# Fitting a helical minibinder to a DUF1360 protein

How can a small protein cover a surface that is partly greasy and partly charged? The site on this target, a DUF1360 domain-containing protein from an unclassified Iamia, is mostly helical, with aromatic and aliphatic side chains lying among arginines and aspartates. A binder has to bury the nonpolar groups without stranding the charged ones.

Target sequence: MDPLELAVDALATYRMTRLATADIISEPWRRSVVDRMVDPAEVPPDQPPGALAHEVVDDLADPPKLARLITCRWCAGMWIAGGVVVARRLAPRAWEPIGRGLALSAVAVLLARAESD

Starting binder, 64 residues: PEEEKEAAFLLAQAGFTLHLHRMLDEAERRARRASPEERREIFREAIRRMLRSMGEYADQFADQ

Computed backbone of the complex, before any changes:
């Protein structure tokens, strides 16, 4: 396999995984999904009302699978990698520009994190 | 530190992505040498293996 294509797919997977599980722009959607799936009686009474979706899920003993998936980057990342591989194989012409854009965004995110240090 | 964790995550994502690509590459090579009726089974098995791998790794890392 072409190393450039692998790099694009890996970076695009990383970027999409962050979007699903960590990015602030997606947090309201992620919290809404978690709130719909979690029984309020199972939430600790001291949890702040502004808690992040992953904080809510982390406090549960047995969280629903979807709530865990969208708050766990490792879990979501494996499934997203499968989707990326399939997209490149089934629709490479459509995937190439999307994957390159996502890969560039991933590089920008990684550089921003490095500068913060 | 956090940078090492992020690098480890990126490398794991790249390695798993490569693993999935290699599984499909192997299936394609086998399908080229197979009869038309065998090709469907080769790809069905490859997809089944990919789905199993995705689930197993996701479950493993969820426990981390």
């Amino acid at each position: 396999m072409d190393p450039l294509e692998l790099a694009v797919d890996a970076l695009a997977t990383y970027r999409m995984t962050r979007l699903a599980t960590a990015d602030i722009i997606s947090e309201p959607w992620r919290r809404s999904v978690v709130d719909r799936m979690v029984d309020p009686a199972e939430v600790p009474p001291d949890q702040p009302p502004g808690a992040l979706a992953h904080e809510v899920v982390d406090d549960l003993a047995d969280p629903p699978k979807l709530a865990r998936l969208i708050t766990c980057r490792w879990c979501a990342g494996m499934w997203i990698a499968g989707g990326v591989v399939v997209a490149r194989r089934l629709a490479p012409r459509a995937w190439e520009p999307i994957g390159r854009g996502l890969a560039l965004s991933a590089v920008a995110v990684l550089l921003a994190r490095a500068e913060s240090d | 530190p956090e940078e090492e964790k992020e690098a480890a995550f990126l490398l794991a994502q790249a390695g798993f992505t490569l693993h999935l690509h290699r599984m499909l590459d192997e299936a394609e090579r086998r399908a080229r040498r197979a009869s038309p009726e065998e090709r469907r089974e080769i790809f069905r098995e490859a997809i089944r293996r990919m789905l199993r791998s995705m689930g197993e790794y996701a479950d493993q890392f969820a426990d981390q």

All structures and binding outcomes here come from computation, and none has been measured in an experiment.

The binder meets the site with two helices. Each candidate makes one or two replacements in the reference, the best design so far, which is initially the starting binder. Replacements always refer to binder positions.

## Candidate 1: L20I

What happens when a leucine in the binder's first helix becomes its isomer?

Result: The replacement is predicted to impair binding. In the reference, binder L20 rests against target A81 and V85; with isoleucine, the complex cannot be modelled confidently. Isoleucine branches closer to the backbone and may fit this spot less well, though no contacts are available to check that. The reference stays.

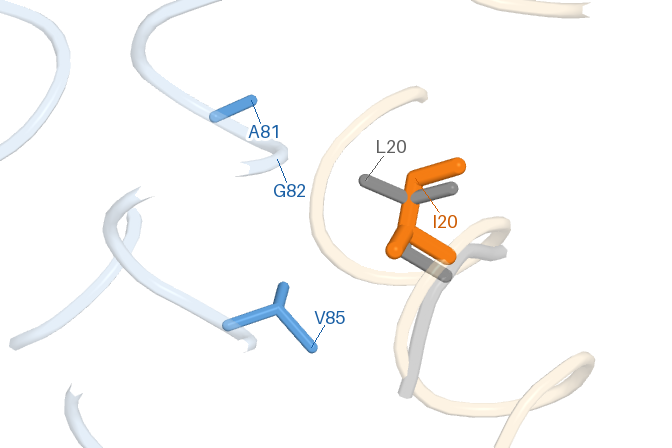
L20I beside target A81, G82 and V85, with the old side chain in gray, the new one in orange and target residues in blue. Only one of the repeated predictions is pictured each time, with dashes for its possible hydrogen bonds; some don't hold up in repeat predictions, and the text doesn't count them.

## Candidate 2: F16P and Y57L

What follows from replacing an aromatic residue in each helix?

Result: The pair is predicted to be deleterious. Binder F16 covers target M78 and A81, and binder Y57 also touches target M78. The candidate has no reliable placement. Proline lacks the backbone NH that a helix needs, making it a plausible cause, but the two effects cannot be separated. Neither replacement is kept.

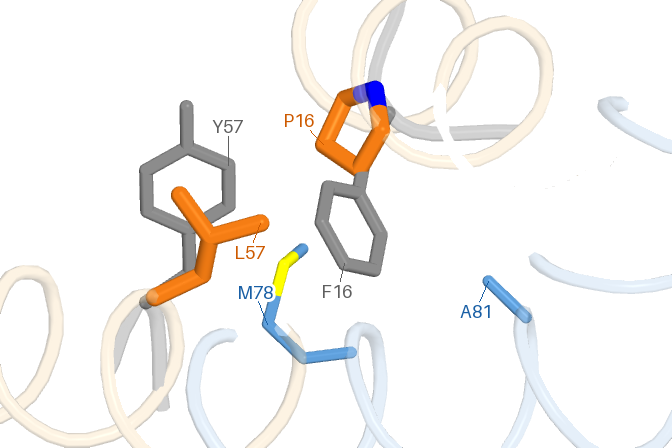
F16P and Y57L with target M78 and A81.

## Candidate 3: Q13L

How does leucine compare with glutamine midway along the first helix?

Result: Leucine is predicted to improve binding. Binder Q13 touches target G77 and hydrogen-bonds to its backbone. Leucine gives up that bond, but keeps the contact and also reaches target T13 and Y14. The wider nonpolar contact apparently outweighs the polar one. Q13L enters the reference.

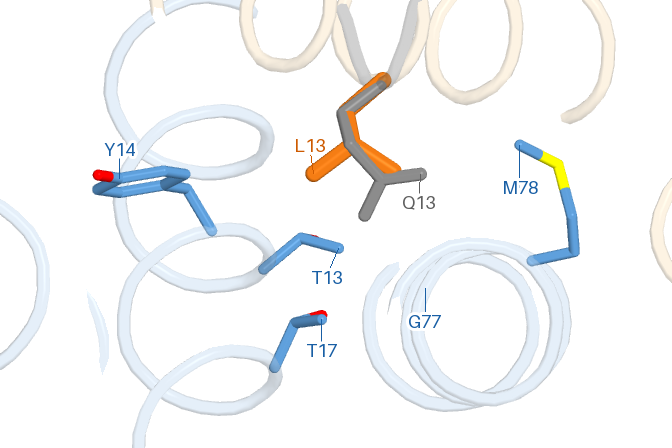
Q13L among target T13, Y14, T17, G77 and M78.

## Candidate 4: L13A and F16E

What do a methyl group and a carboxylate do at these positions, a helical turn apart?

Result: Together they are predicted to be strongly deleterious. Binder L13 and F16 span target T13, Y14, G77, M78 and A81, and without them no dependable binding geometry emerges. Alanine probably leaves a gap, while glutamate brings charge to a nonpolar patch. Either or both could be responsible, and the reference is unchanged.

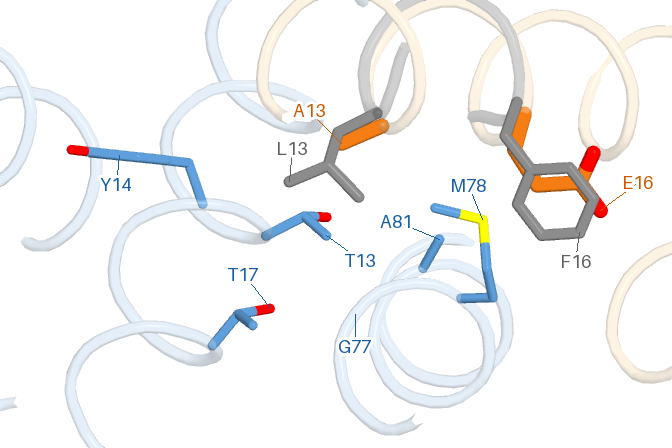
L13A and F16E with target T13, Y14, T17, G77, M78 and A81.

## Candidate 5: E3K and E6F

How does the binder fare when two glutamates near its N-terminus are replaced?

Result: The prediction is that binding is severely impaired. Binder E3 lies near the like charge of target D117. Binder E6 hydrogen-bonds to target Y14 and forms salt bridges with target R18, R73 and R113. The candidate's placement is uncertain, but phenylalanine could make none of those polar bonds, and lysine might be repelled by the arginines. Both replacements are dropped.

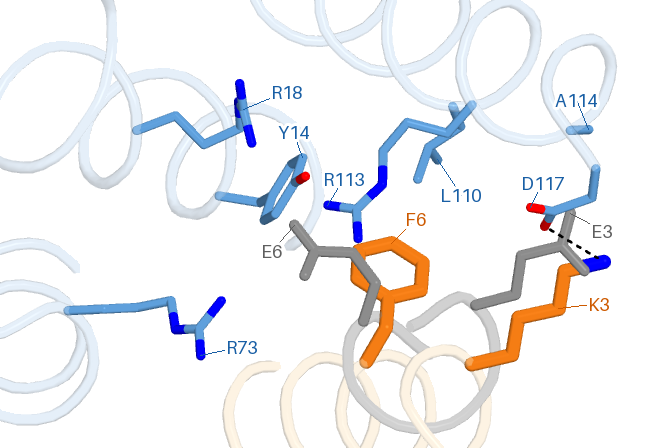
E6F and E3K with target Y14, R18, R73, L110, R113, A114 and D117.

## Candidate 6: E3F

What does an aromatic ring do at binder position 3?

Result: It is predicted to be highly beneficial. Where glutamate sat beside target D117, phenylalanine lies against target L110, R113 and A114, and makes a backbone hydrogen bond with D117. Binder E2 gains contacts with target R113 and D117, and binder L10 with target A10, although binder E6 loses target R113. Relief of repulsion and added nonpolar burial probably both contribute. E3F joins Q13L in the reference.

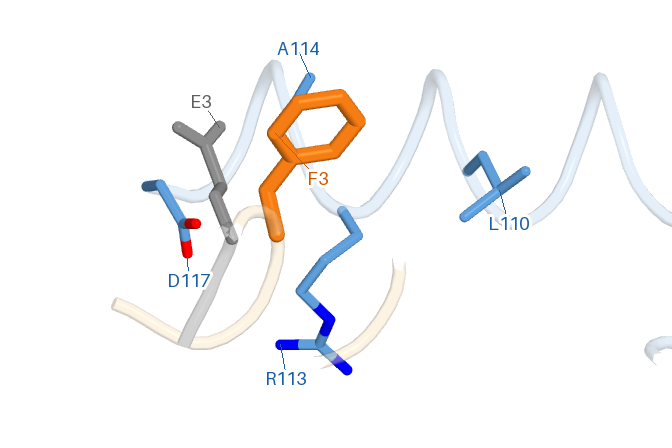
E3F near target L110, R113, A114 and D117.

## Candidate 7: F9M and M54I

What comes of exchanging one hydrophobic side chain for another in each helix?

Result: This combination is predicted to impair binding. Methionine at binder position 9 keeps phenylalanine's partners, target Y14, T17, R73 and W74. Binder I54 retains target M78 and W79 but loses G82. Elsewhere, binder M50 reaches target V86, while binder E2 and H21 lose touch with target R113 and R88, respectively. A flexible chain may fill the aromatic site less well than a ring, but neither replacement is isolated. The reference holds.

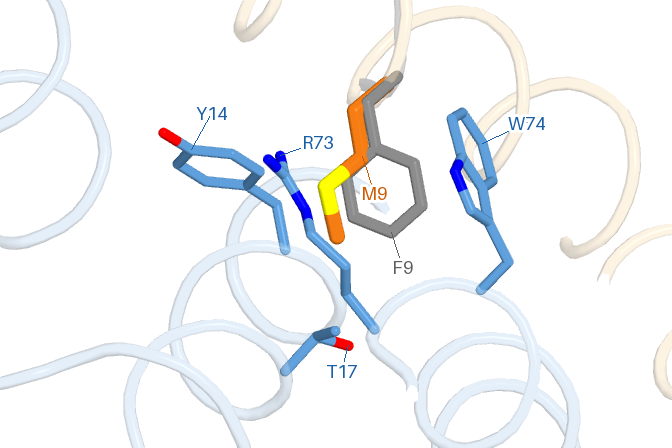
F9M among target Y14, T17, R73 and W74.

## Candidate 8: F9Y

What is the effect of adding a hydroxyl to the ring at binder position 9?

Result: Tyrosine is predicted to be deleterious. It keeps phenylalanine's contacts with target Y14, T17, R73 and W74, and adds a hydrogen bond to the backbone of R73. The contacts alone do not explain the outcome; removing water from the hydroxyl may cost more than the bond returns. Phenylalanine remains.

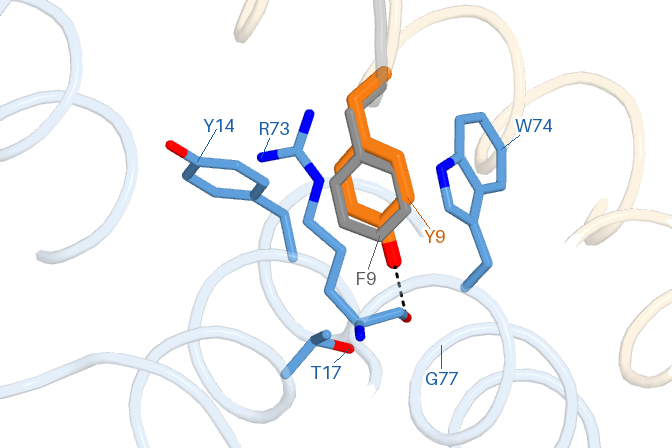
F9Y with target Y14, T17, R73, W74 and G77.

## Candidate 9: M54R

How does arginine compare with methionine in the second helix?

Result: Binding is predicted to be impaired. Like binder M54, arginine touches target M78 and W79, but it misses G82 and finds no salt bridge. Binder A58 also loses target C75, and binder H21 shifts its packing from target R88 to R89. An unpaired charge on this nonpolar surface is a likely cost. M54R is set aside.

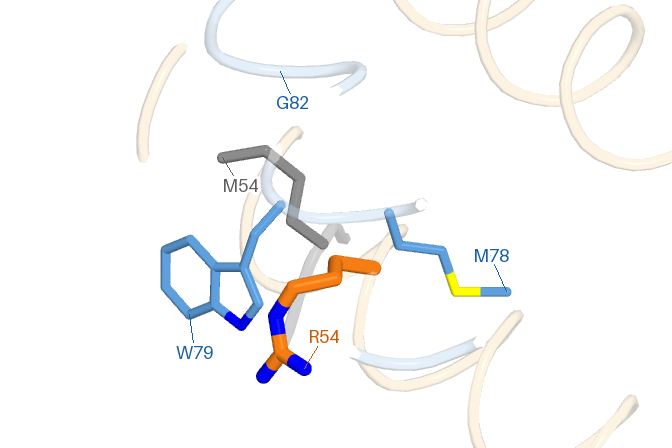
M54R beside target M78, W79 and G82.

## Candidate 10: M54I and A58I

What happens with isoleucines on successive turns of the second helix?

Result: The pair is predicted to be beneficial. Binder I54 keeps target M78 and W79 and loses G82, while binder I58 meets target C75 and M78, as alanine did, with a larger side chain. Binder M50 gains target V86, and binder H21 loses target R88. Fuller packing around target M78 is a reasonable explanation, although neither replacement is tested alone. Both enter the reference.

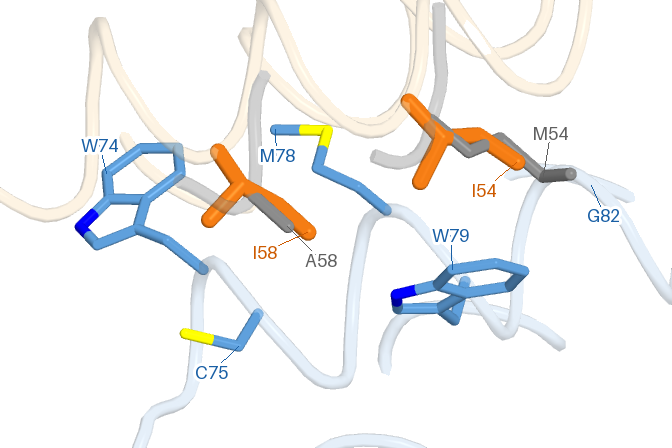
A58I and M54I with target W74, C75, M78, W79 and G82.

## Candidate 11: A14P and L24K

What do a proline and a lysine do at these two places in the first helix?

Result: They are predicted to impair binding greatly. Binder A14 only grazes target L6 and A10, while binder L24 leans on target V85 and R89. No trustworthy model of the new complex is obtained. Proline may distort the helix, and lysine would bring positive charge close to target R89. Neither is carried forward.

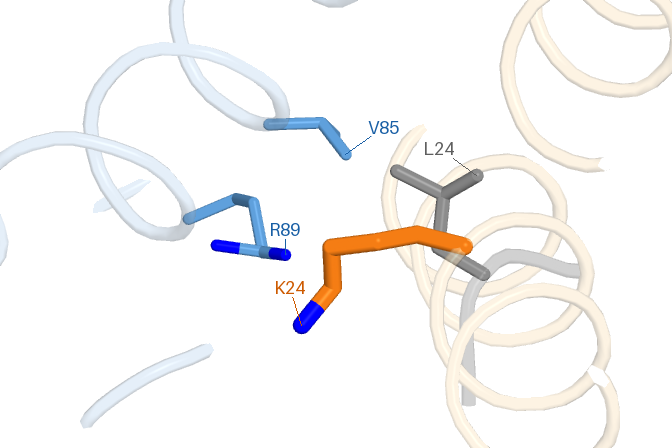
L24K near target V85 and R89.

## Candidate 12: L18S

How much does side-chain size matter at binder position 18?

Result: Shrinking to serine is predicted to be neutral. Leucine and serine both touch target L6, which suggests that leucine's extra bulk contributes little here. The reference keeps leucine.

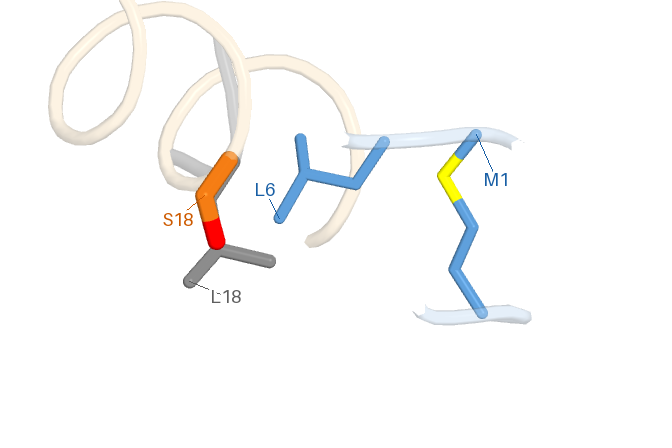
L18S with target M1 and L6.

## Candidate 13: L18D

What about a negative charge at the same position?

Result: Aspartate also makes no appreciable difference to predicted binding. It retains leucine's contact with target L6. The position probably lies at the rim of the interface, where a charge can stay in water. The reference is unchanged.

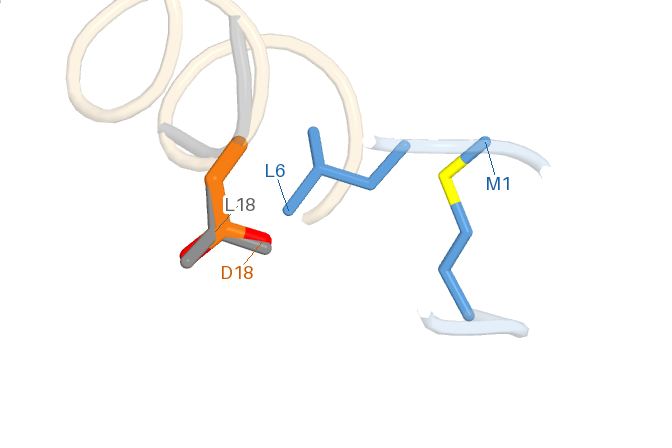
L18D with target M1 and L6.

## Candidate 14: E2D

What changes when the acidic side chain at binder position 2 is shortened?

Result: The predicted effect is neutral. Glutamate lies against target R113 and has a backbone hydrogen bond with target D117. Aspartate instead forms a salt bridge with R113, but brings its charge close to that of D117. The gains and losses may cancel, and glutamate stays.

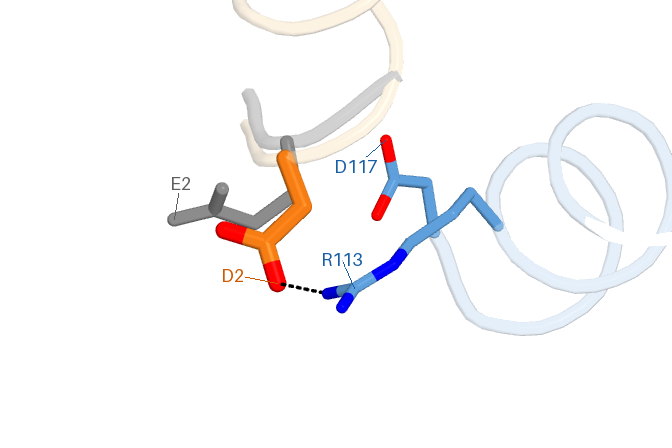
E2D near target R113 and D117.

## Candidate 15: I54V

How does binder position 54 respond to having one carbon fewer?

Result: Valine is predicted to be neutral. It preserves isoleucine's contacts with target M78 and W79, although binder M50 no longer reaches target V86. Either branched side chain seems sufficient in this setting. The reference retains isoleucine.

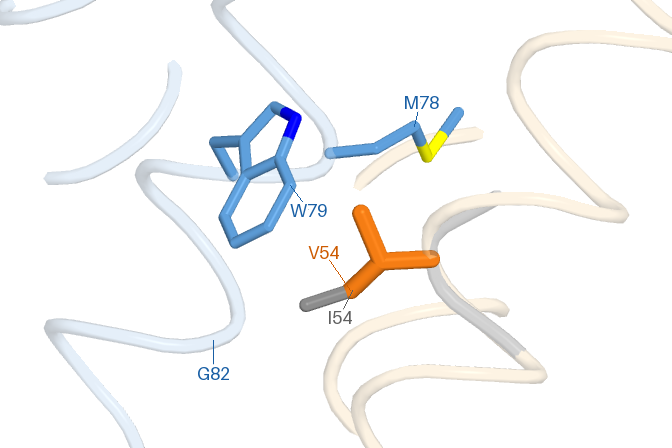
I54V beside target M78, W79 and G82.

## Candidate 16: Y57W

What does a larger ring system do at binder position 57?

Result: Predicted binding is essentially unchanged. Tryptophan touches target M78, as tyrosine does, and its extra area finds no new partner. Tyrosine is kept.

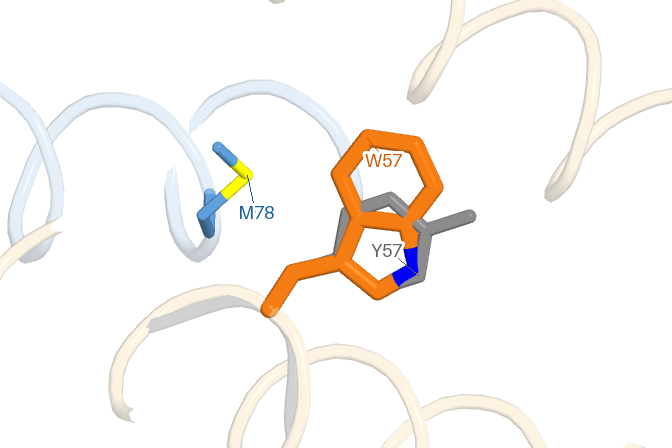
Y57W next to target M78.

## Candidate 17: E6I

How does an aliphatic side chain compare with glutamate at binder position 6?

Result: Isoleucine is predicted to be deleterious. It touches target Y14 and R113, but forfeits glutamate's hydrogen bond to Y14 and salt bridges to target R18 and R73. Binder F3 loses target L110, and binder E2 and F3 both lose their backbone bonds with target D117. A new salt bridge from binder E2 to target R113 apparently cannot compensate. Glutamate remains.

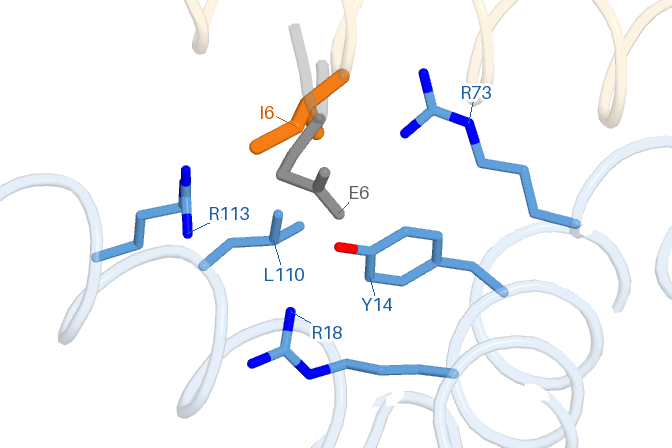
E6I among target Y14, R18, R73, L110 and R113.

## Candidate 18: F9K and A12G

What follows from placing lysine and glycine opposite target W74?

Result: The two replacements are predicted to impair binding. Unlike phenylalanine, binder K9 misses target Y14 and T17; it still touches target R73 and W74, but now shares the arginine's charge. Binder G12 barely reaches target W74, against which alanine rested. Binder L13 picks up target T17 and W74, yet repulsion, lost packing and glycine's flexibility may all weigh more. The reference stands.

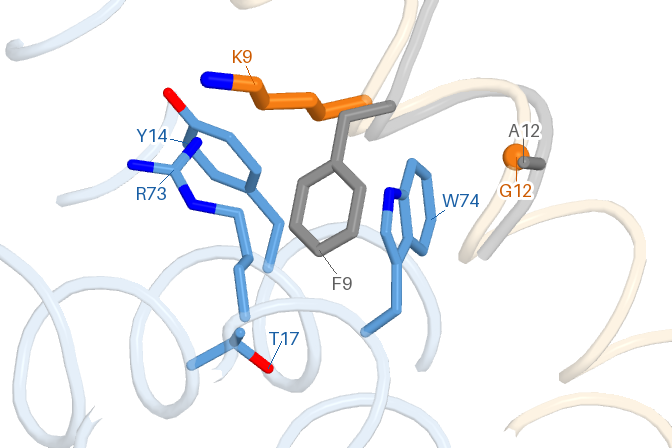
F9K and A12G with target Y14, T17, R73 and W74.

## Candidate 19: F3E and L18R

What happens when binder position 3 returns to glutamate and position 18 becomes arginine?

Result: A deleterious effect is predicted. Binder E3 forms a salt bridge with target R113, but gives up phenylalanine's contacts with target L110 and A114 and again sits near the charge of target D117. Binder L10 loses target A10 and L11. Binder R18 touches target L6, as leucine does. Candidates 6, 12 and 13 point to position 3 as the likelier cause, although arginine at 18 is not tested alone. Neither replacement is adopted.

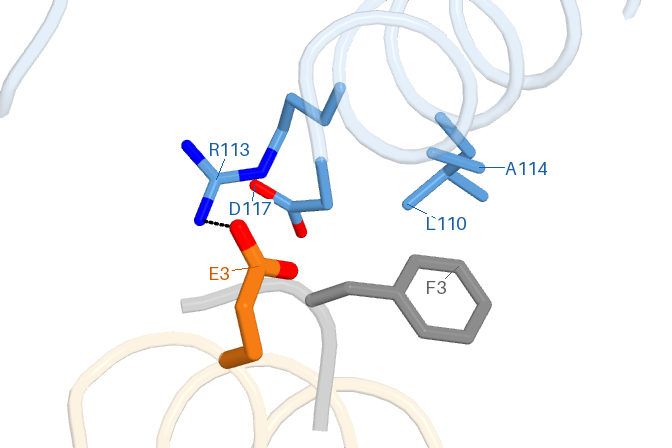
F3E near target L110, R113, A114 and D117.

## The resulting design

The best design overall is candidate 10, which carries E3F, Q13L, M54I and A58I. It is predicted to bind far better than the starting binder, and its interface is modelled with confidence.

Final sequence: PEFEKEAAFLLALAGFTLHLHRMLDEAERRARRASPEERREIFREAIRRMLRSIGEYIDQFADQ

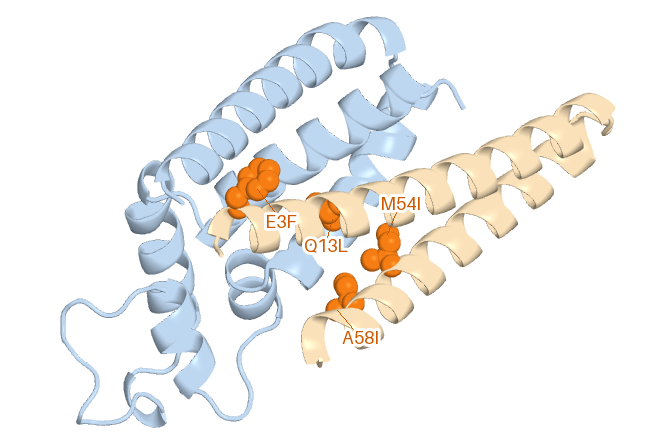
The whole final complex, with the target in pale blue, the binder in pale orange and the side chains that differ from the start as orange spheres.

## What this target wants from a binder

The predictions favor a hydrophobic stripe along the first helix: phenylalanine at binder position 3 against target L110, R113 and A114, phenylalanine at 9 between target Y14 and W74, and leucine at 13 over target G77. Binder F16, L20 and L24 continue the stripe across target M78, A81 and V85, though 16 and 24 are tested only in pairs. On the second helix, the favored combination is isoleucine or valine at 54 with isoleucine at 58, around target M78.

Acidic side chains suit the places where they meet arginines. Glutamate is favored at binder position 6, facing target Y14, R18 and R73. Binder D25 and E28 pair with target R89, and binder H21 hydrogen-bonds to target D9 and R89, but these three are untested. Binder positions 2, 18 and 57 tolerate the single replacements tried.

The predictions argue against glutamate at binder position 3, arginine at 54 and even the modest changes F9Y and L20I. With less certainty, since the evidence comes from paired replacements, they also discourage proline within the first helix and charged side chains at binder positions 9, 16 and 24.